Redesigning a Minibinder for Tubulin-Specific Chaperone A

The binder in this study covers a helical surface on tubulin-specific chaperone A from a fungus classified as Agaricomycetes incertae sedis. Lysines and arginines crowd one end of this surface and continue through its middle, while glutamates gather toward the other end. Among these charges lie an exposed isoleucine, a leucine and a tyrosine. All structures and binding outcomes here are computed, and none has been measured.

Target sequence: MSDVTKEKRQLKIKTGAVTRLWKEVGLYSKEQEEHEAKVEKMLAEGGAEEWNIKNGRKMADESKRMVADTQTRLTSAVAELRDLVVYARSHPDDFQDSEELHAAEAALNESNI

Starting design, a minibinder of 78 residues: SKKKKKKLIKEIEELMEELKILRREIDFIQEVLEEAENSGDASDDEIEFLEKELDSAHDAKRYVRSKRYKKILALDEQ

Computed backbone of the complex, before any changes:
């Protein structure tokens, strides 16, 4: 009989991380789009000072780096969660109908993995 | 301006809900980490996993709190 309490806790923790990181990628992507749109508007209107345009591009670049960093963390978290799900599925007597396994599978589906 | 205020309030409420979720996540990871340390039978890899998850959640909480604060300042300017 395997130690299922530990694996269920790890499933829950990693599921939460995947769900959170997926949401954060969306949040940072929206910020990036907003900053880029602001810069585009300033260029189209033609009245903005050069330092405003440079600052806007800097903010957009920062958001882009946040998206990339968060995507990297999400990819790692998804890989770890997938390994836990494979383990859980190989032990159906311990995990079949488990809420933790269901939540993990749902999170992997929503993250488009 | 009334429409802009309403949007800011909704965004602040969404960030407050995210902070509640992060607080619960942090509390749970901390509880599991404490159990692992007290038991004495957790591997170094298991401790590292838990500490990494805890750090990630704390970083996210700091970021979300900062965003909420900036939106509160923007709301006061309306």
């Amino acid at each position: 009989m395997s130690d299922v309490t530990k694996e269920k806790r790890q499933l829950k923790i990693k599921t939460g991380a995947v769900t959170r990181l997926w949401k954060e990628v969306g949040l940072y992507s929206k910020e990036q789009e907003e900053h880029e749109a602001k810069v585009e508007k300033m260029l189209a209107e033609g009245g903005a000072e050069e330092w405003n345009i440079k600052n806007g591009r800097k903010m957009a670049d920062e958001s882009k780096r946040m998206v990339a960093d968060t995507q990297t963390r999400l990819t790692s978290a998804v890989a770890e969660l997938r390994d836990l799900v494979v383990y859980a599925r190989s032990h159906p007597d311990d995990f079949q109908d488990s809420e933790e396994l269901h939540a993990a599978e749902a999170a992997l589906n929503e993250s488009n993995i | 301006s009334k429409k802009k205020k309403k949007k800011l309030i909704k965004e602040i409420e969404e960030l407050m809900e995210e902070l509640k979720i992060l607080r619960r996540e942090i509390d749970f990871i901390q509880e599991v980490l404490e159990e692992a340390e007290n038991s004495g039978d957790a591997s170094d890899d298991e401790i590292e996993f838990l500490e990494k998850e805890l750090d990630s959640a704390h970083d996210a909480k700091r970021y979300v709190r900062s965003k909420r604060y900036k939106k509160i300042l923007a709301l006061d300017e309306q």

The binder meets the target with two helices. On the first, Phe28, Ile29 and Val32 gather around target Ile13, Leu22 and Glu25 meet target Arg20, and Glu18 pairs with target Lys23. On the second, Glu46, Glu53 and Lys67 form salt bridges with target Lys6, Lys14 and Glu31, respectively, and Tyr63 rests against target Tyr28 and Met66. Each step mutates the best binder so far, called the working design, and is judged against it.

1. Glu18→Asp gives what is predicted to be a worse binder. Glu18, on the first helix, forms a salt bridge with target Lys23 while lying near the like charge of target Glu24. Aspartate keeps the charge but is one methylene group shorter, so it may reach the lysine less easily. The variant cannot be placed reliably on the target, which leaves this explanation tentative. Glu18 stays.

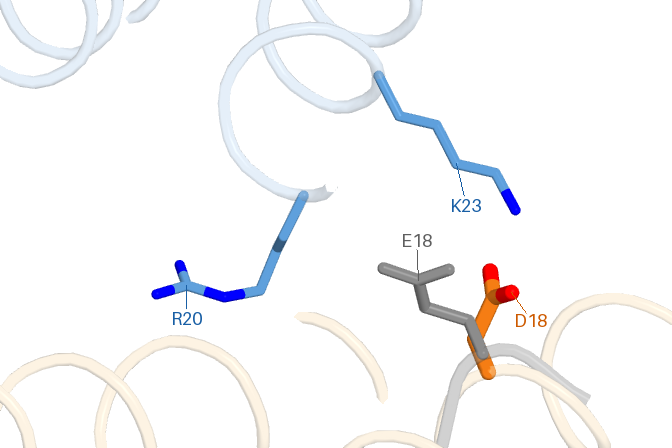
Glu18→Asp is overlaid on the earlier design's pose near target Arg20 and Lys23, with the old side chain in gray, the new one in orange and target residues in blue. Each close-up shows one of several predicted models, with close polar atoms joined by dashes; the text goes by what most predictions agree on, which may be fewer bonds.

2. For the Asp76→Ala variant, predicted affinity rises sharply. Position 76 lies near the end of the second helix, where neither residue keeps a lasting contact with the target. Elsewhere, binder Glu18 now leans on target Glu24, and binder Glu35 gains a salt bridge with target Arg9. Alanine favors a helix more than aspartate does and may steady the binder, but local contacts do not explain the gain. Ala76 enters the working design.

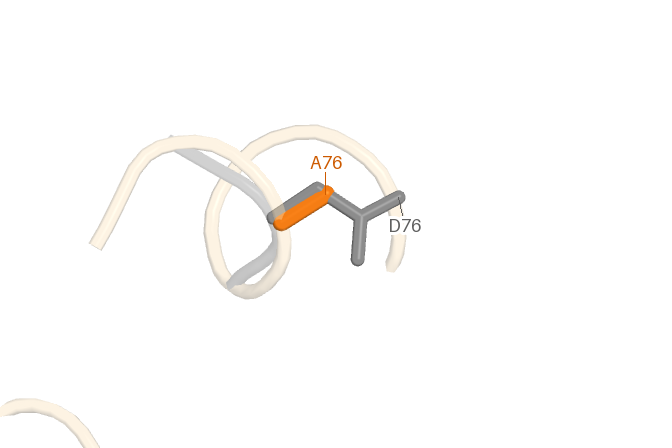
Asp76→Ala is shown with the old binder overlaid on the new pose and no target residue near enough to draw.

3. When Lys67→Phe is introduced, the modelled complex is much tighter. Lys67, on the second helix, lies against target Glu31 and forms a salt bridge with it. Phenylalanine gives up the charge pairing but stays against Glu31 and also reaches target Tyr28. Binder Tyr63 loses its own contact with that tyrosine, while binder Glu18 gains one with target Leu27. A wholly nonpolar ring seems to be worth more on this patch than the salt bridge it replaces. Phe67 is carried forward.

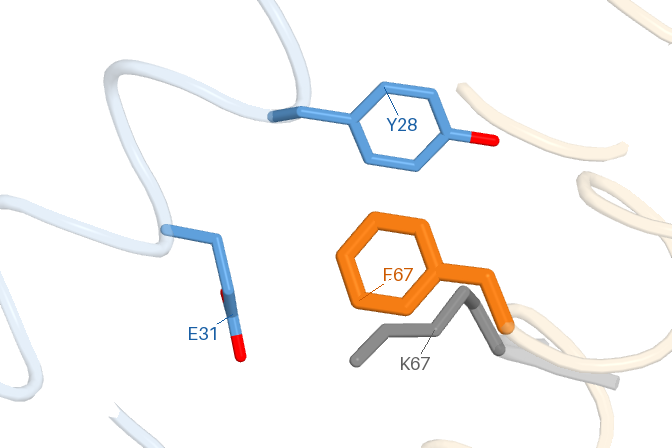
Lys67→Phe is shown beside target Tyr28 and Glu31.

4. Consider Glu53→Gln, which is expected to worsen binding greatly. Glu53, on the second helix, lies across target Ile13 and Lys14 and pairs with the lysine's charge, although the acidic target Glu80 is also close. Glutamine has nearly the same shape without the charge, and the variant has no dependable placement. The likely reading is that attraction to the lysine matters more than any repulsion from the glutamate. Glu53 is retained.

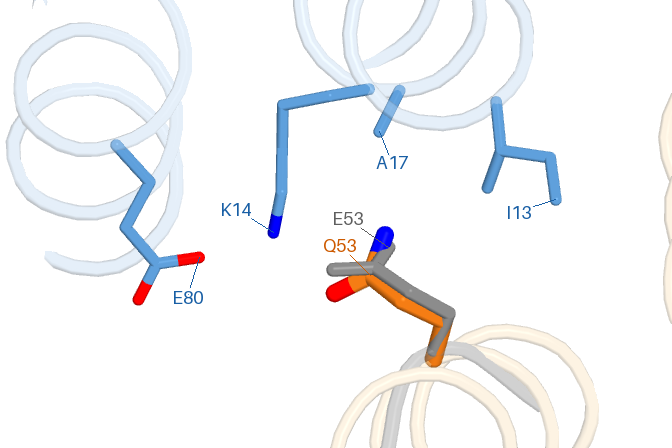
Glu53→Gln is overlaid on the earlier design's pose, with target Ile13, Lys14, Ala17 and Glu80.

5. Grafting Glu46→Asp and Tyr63→Leu onto the working design improves its predicted grip on the target. Both lie on the second helix. Asp46 preserves the packing and salt bridge with target Lys6, whereas Leu63 trades the tyrosine's contact with target Met66 for packing against target Glu24 and Tyr28. Binder Leu15 and Phe67 now reach target Leu27, and binder Lys70 pairs with target Glu31. Meanwhile, binder Lys7 loses a salt bridge with target Glu34, and binder Glu18 no longer sits against the like-charged target Glu24. The smaller leucine may let this end of the interface settle, but the effects of the two mutations cannot be separated. Both are kept.

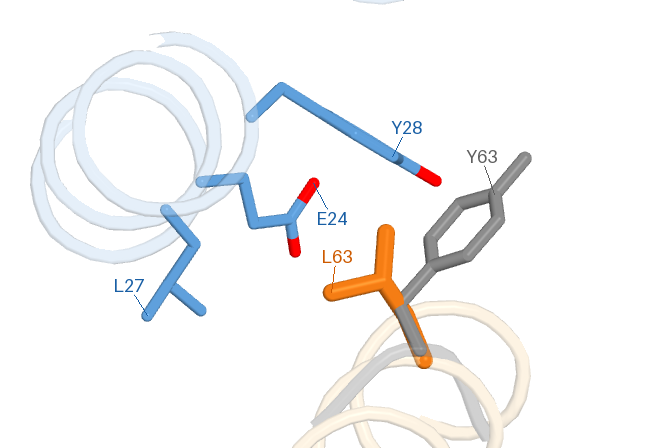
Tyr63→Leu is shown near target Glu24, Leu27 and Tyr28, with the old binder overlaid on the new pose.

6. For Ile29→Glu, the computed verdict on binding is strongly unfavorable. Ile29 belongs to the nonpolar group on the first helix that covers target Ile13. Glutamate leaves that contact and forms a salt bridge with target Arg20 instead. In the working design this arginine already has a partner in binder Glu25, and another acid probably cannot repay the loss of hydrophobic packing. Ile29 remains.

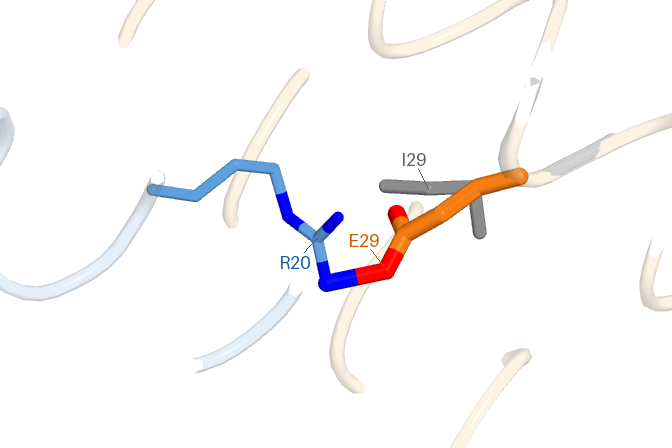
Ile29→Glu is shown beside target Arg20, with the old binder overlaid on the new pose.

7. Ala60→Val yields a much worse binder in the prediction. Ala60, on the second helix, only grazes target Arg20 and Glu24. Valine presses against both, but binder Leu15 loses its contact with target Leu27. The added bulk may hold the helices apart, and a β-branched residue is also less suited to a helix. More contact at one position need not improve the whole interface. The working design keeps Ala60.

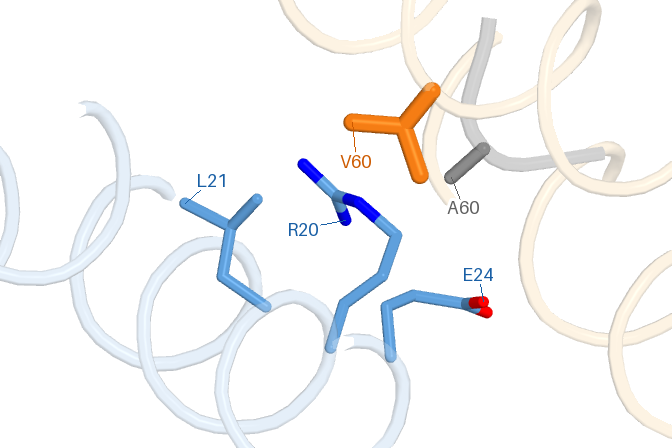
Ala60→Val is shown with target Arg20, Leu21 and Glu24.

8. For the variant combining Glu35→Lys and Lys71→Gln, predicted affinity falls steeply. Glu35, on the first helix, pairs with target Arg9, and Lys71, on the second, pairs with target Glu34 at the opposite end of the site. Neither replacement holds a stable contact, and the binder adopts a different pose. Reversing one charge and removing the other plausibly frees both ends, though neither mutation can be blamed alone. Both are discarded.

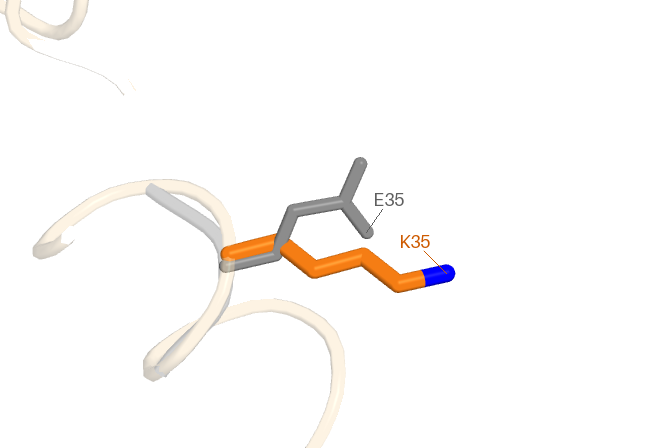
Glu35→Lys is shown with the old binder overlaid on the new pose and no target residue within drawing range.

9. When Glu35→Asp is introduced, the modelled complex is about as tight as before. The shorter side chain still forms the salt bridge with target Arg9, perhaps because the long, flexible arginine makes up the distance. This position appears to accept either acid. With no clear gain, Glu35 stays.

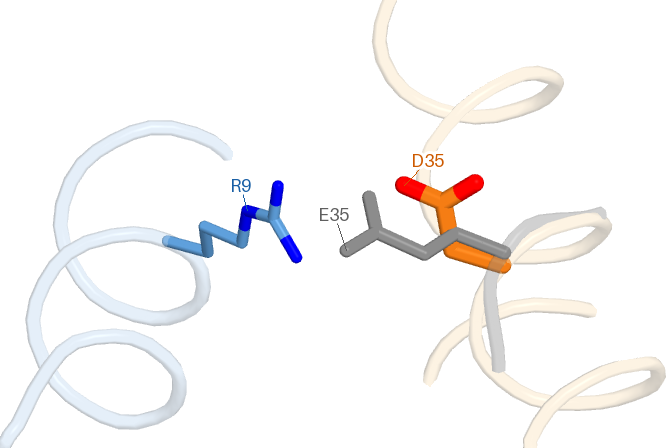
Glu35→Asp is shown beside target Arg9.

10. Consider Leu22→Tyr together with Phe67→Tyr, a pair predicted to leave binding about the same. On the first helix, Tyr22 lies against target Arg20 as the leucine does. Tyr67 keeps the contact with target Leu27 but exchanges target Tyr28 and Glu31 for Lys30. Binder Phe49, Ala60 and Leu63 gain packing with target Lys14, Glu24 and Leu27, respectively. Against this, binder Leu15 and Asp46 lose packing with target Leu27 and Lys6, and binder Lys71 loses its salt bridge with target Glu34. The gains and losses seem to cancel, and neither mutation is adopted.

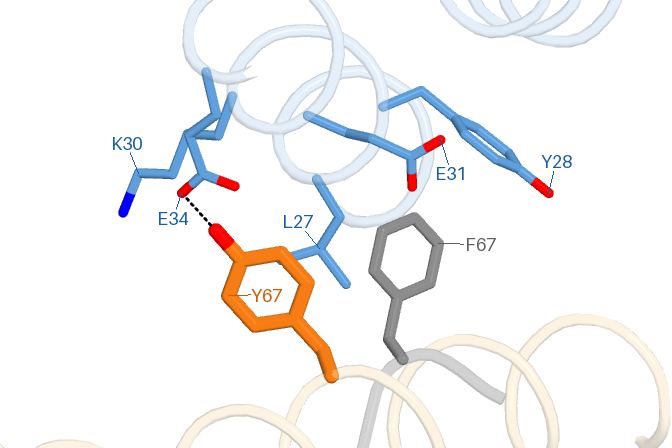
Phe67→Tyr in the double mutant is shown with target Leu27, Tyr28, Lys30, Glu31 and Glu34.

11. Placing Phe67→Asp in the working design greatly loosens its predicted grip. Phe67 spans target Leu27, Tyr28 and Glu31, whereas aspartate finds no lasting partner, and the binder takes up a different pose. A short acid cannot replace the ring's nonpolar surface, and it is probably repelled by target Glu31 and Glu34 as well. Phe67 is retained.

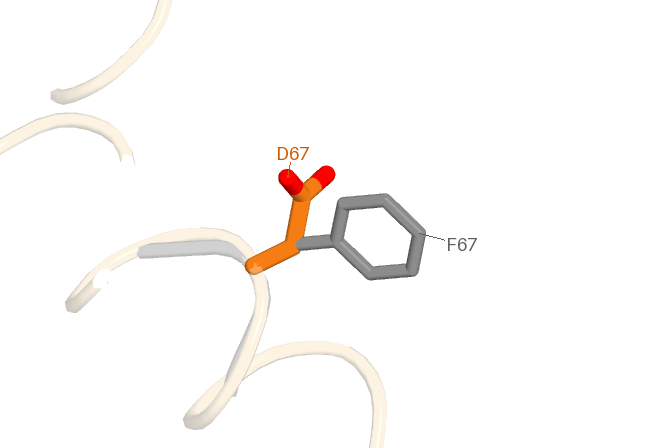
Phe67→Asp is shown with the old binder overlaid on the new pose and no target residue close enough to appear.

12. For Ala57→Leu, the predicted effect on binding is strongly unfavorable. Ala57, on the second helix, makes only glancing contact with target Arg20, and leucine adds little despite its size. The binder shifts, and its first helix suffers: Leu15 leaves target Leu27, Phe28 leaves target Lys12, and Glu18 loses its salt bridge with target Lys23. Such scattered losses suggest that a larger residue fits here only by displacing the binder. Ala57 stays.

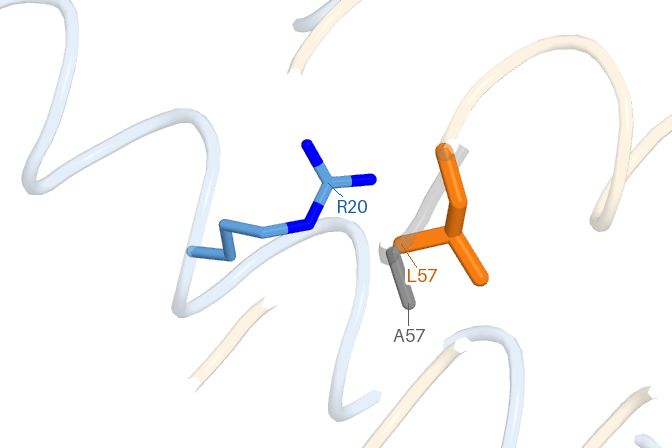
Ala57→Leu is shown beside target Arg20.

13. Phe67→Tyr, now on its own, is computed to give a much worse binder. Tyrosine keeps the contact with target Leu27 and forms a hydrogen bond with target Glu34, but it no longer lies against target Tyr28 or Glu31. The pose shifts, and binder Leu15 parts from target Leu27. Accommodating the hydroxyl group may draw the ring out of place. The same mutation is roughly neutral alongside Leu22→Tyr in step 10, which suggests that Tyr22 compensates in that setting, although its effect alone is unknown. Phe67 remains.

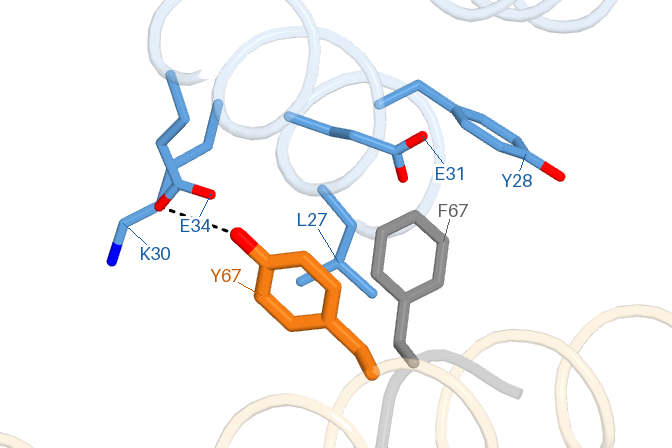
Phe67→Tyr alone is shown with target Leu27, Tyr28, Lys30, Glu31 and Glu34.

14. For the Glu25→Asp variant, predicted affinity stays about level. From the first helix, aspartate maintains the salt bridge with target Arg20, and binder Phe28 gains a contact with target Arg9. As at binder position 35, an acid facing an arginine apparently tolerates shortening. The working design keeps Glu25.

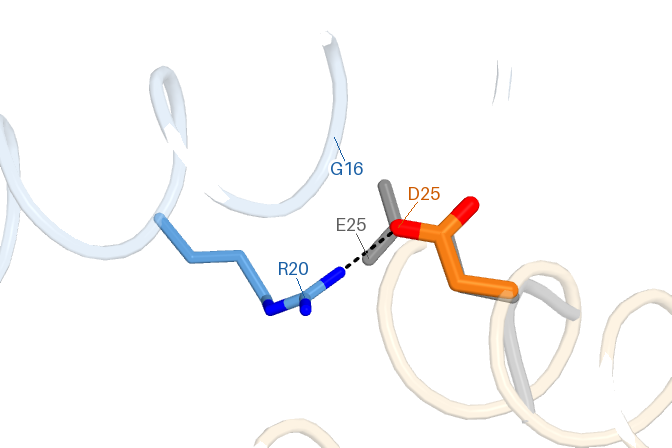
Glu25→Asp is shown with target Gly16 and Arg20.

15. When Ala57→Gln is introduced, the complex is predicted to be far weaker. Alanine just brushes target Arg20, and the glutamine variant yields no trustworthy pose from which to read new contacts. Since nonpolar leucine and polar glutamine both fare badly here, size is a likelier cause than polarity. Ala57 is again retained.

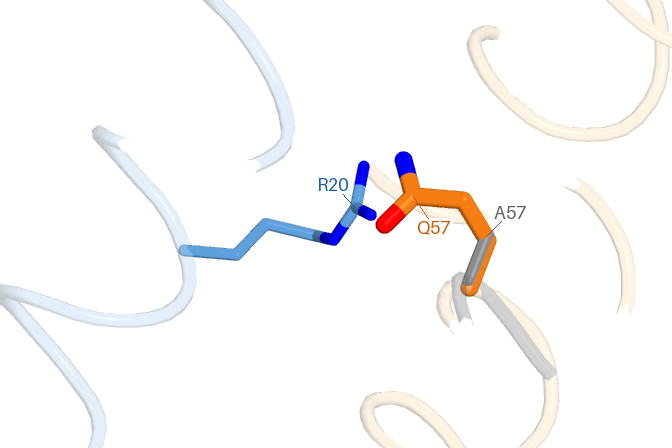
Ala57→Gln is overlaid on the earlier design's pose beside target Arg20.

16. Consider Glu25→Arg, which is expected to weaken binding severely. It replaces the acidic partner of target Arg20 with a positive charge, facing a stretch already rich in basic residues. The variant cannot be positioned with confidence, so repulsion is an inference, but it agrees with the tolerance of aspartate in step 14. Glu25 stays.

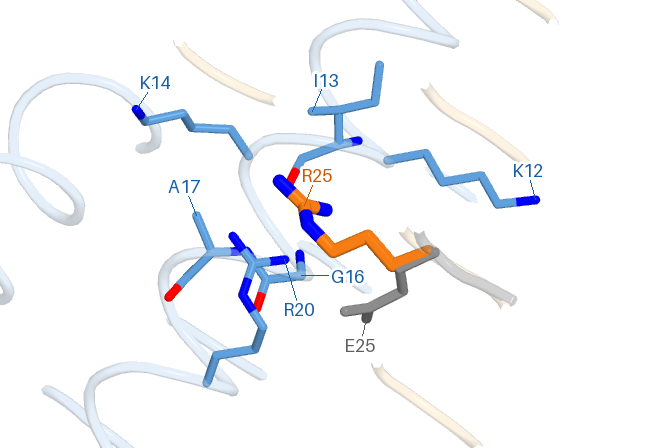
Glu25→Arg is overlaid on the earlier design's pose, with target Lys12, Ile13, Lys14, Gly16, Ala17 and Arg20.

The best design overall is the one reached in step 5, carrying Glu46→Asp, Tyr63→Leu, Lys67→Phe and Asp76→Ala. It is predicted to bind far better than the starting design, and its interface is modelled with confidence.

Final design: SKKKKKKLIKEIEELMEELKILRREIDFIQEVLEEAENSGDASDDDIEFLEKELDSAHDAKRLVRSFRYKKILALAEQ

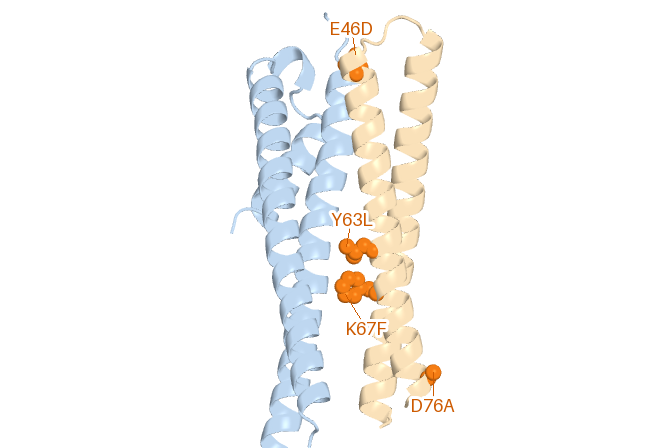
The whole final complex is shown with the target in pale blue, the binder in pale orange and the side chains that differ from the start as orange spheres.

Along the basic stretch of this target, the predictions favor a row of acids. Binder Asp46, Glu35, Glu53, Glu25 and Glu18 pair with target Lys6, Arg9, Lys14, Arg20 and Lys23, respectively. Either acid serves at binder positions 25 and 35, while position 18 prefers the longer glutamate. Neutralizing position 53 or reversing the charge at position 25 is strongly disfavored. At the acidic end, binder Lys70 and Lys71 complement target Glu31 and Glu34, though neither is tested alone.

The predictions also favor nonpolar cover for the target's exposed hydrophobic residues. Binder Phe28, Ile29 and Phe49 surround target Ile13, and binder Leu15, Leu63 and Phe67 cover the patch formed by target Leu27 and Tyr28. Phenylalanine is the best residue tried at binder position 67, and an acid there or at position 29 is costly. Alanine is preferred at binder positions 57 and 60, where room appears limited, and over aspartate at position 76, away from the interface. In these models, the changes to avoid are those that add bulk opposite the middle of the site, strip a target charge of its partner's attraction along the basic stretch, or give up nonpolar packing for a new salt bridge or hydrogen bond.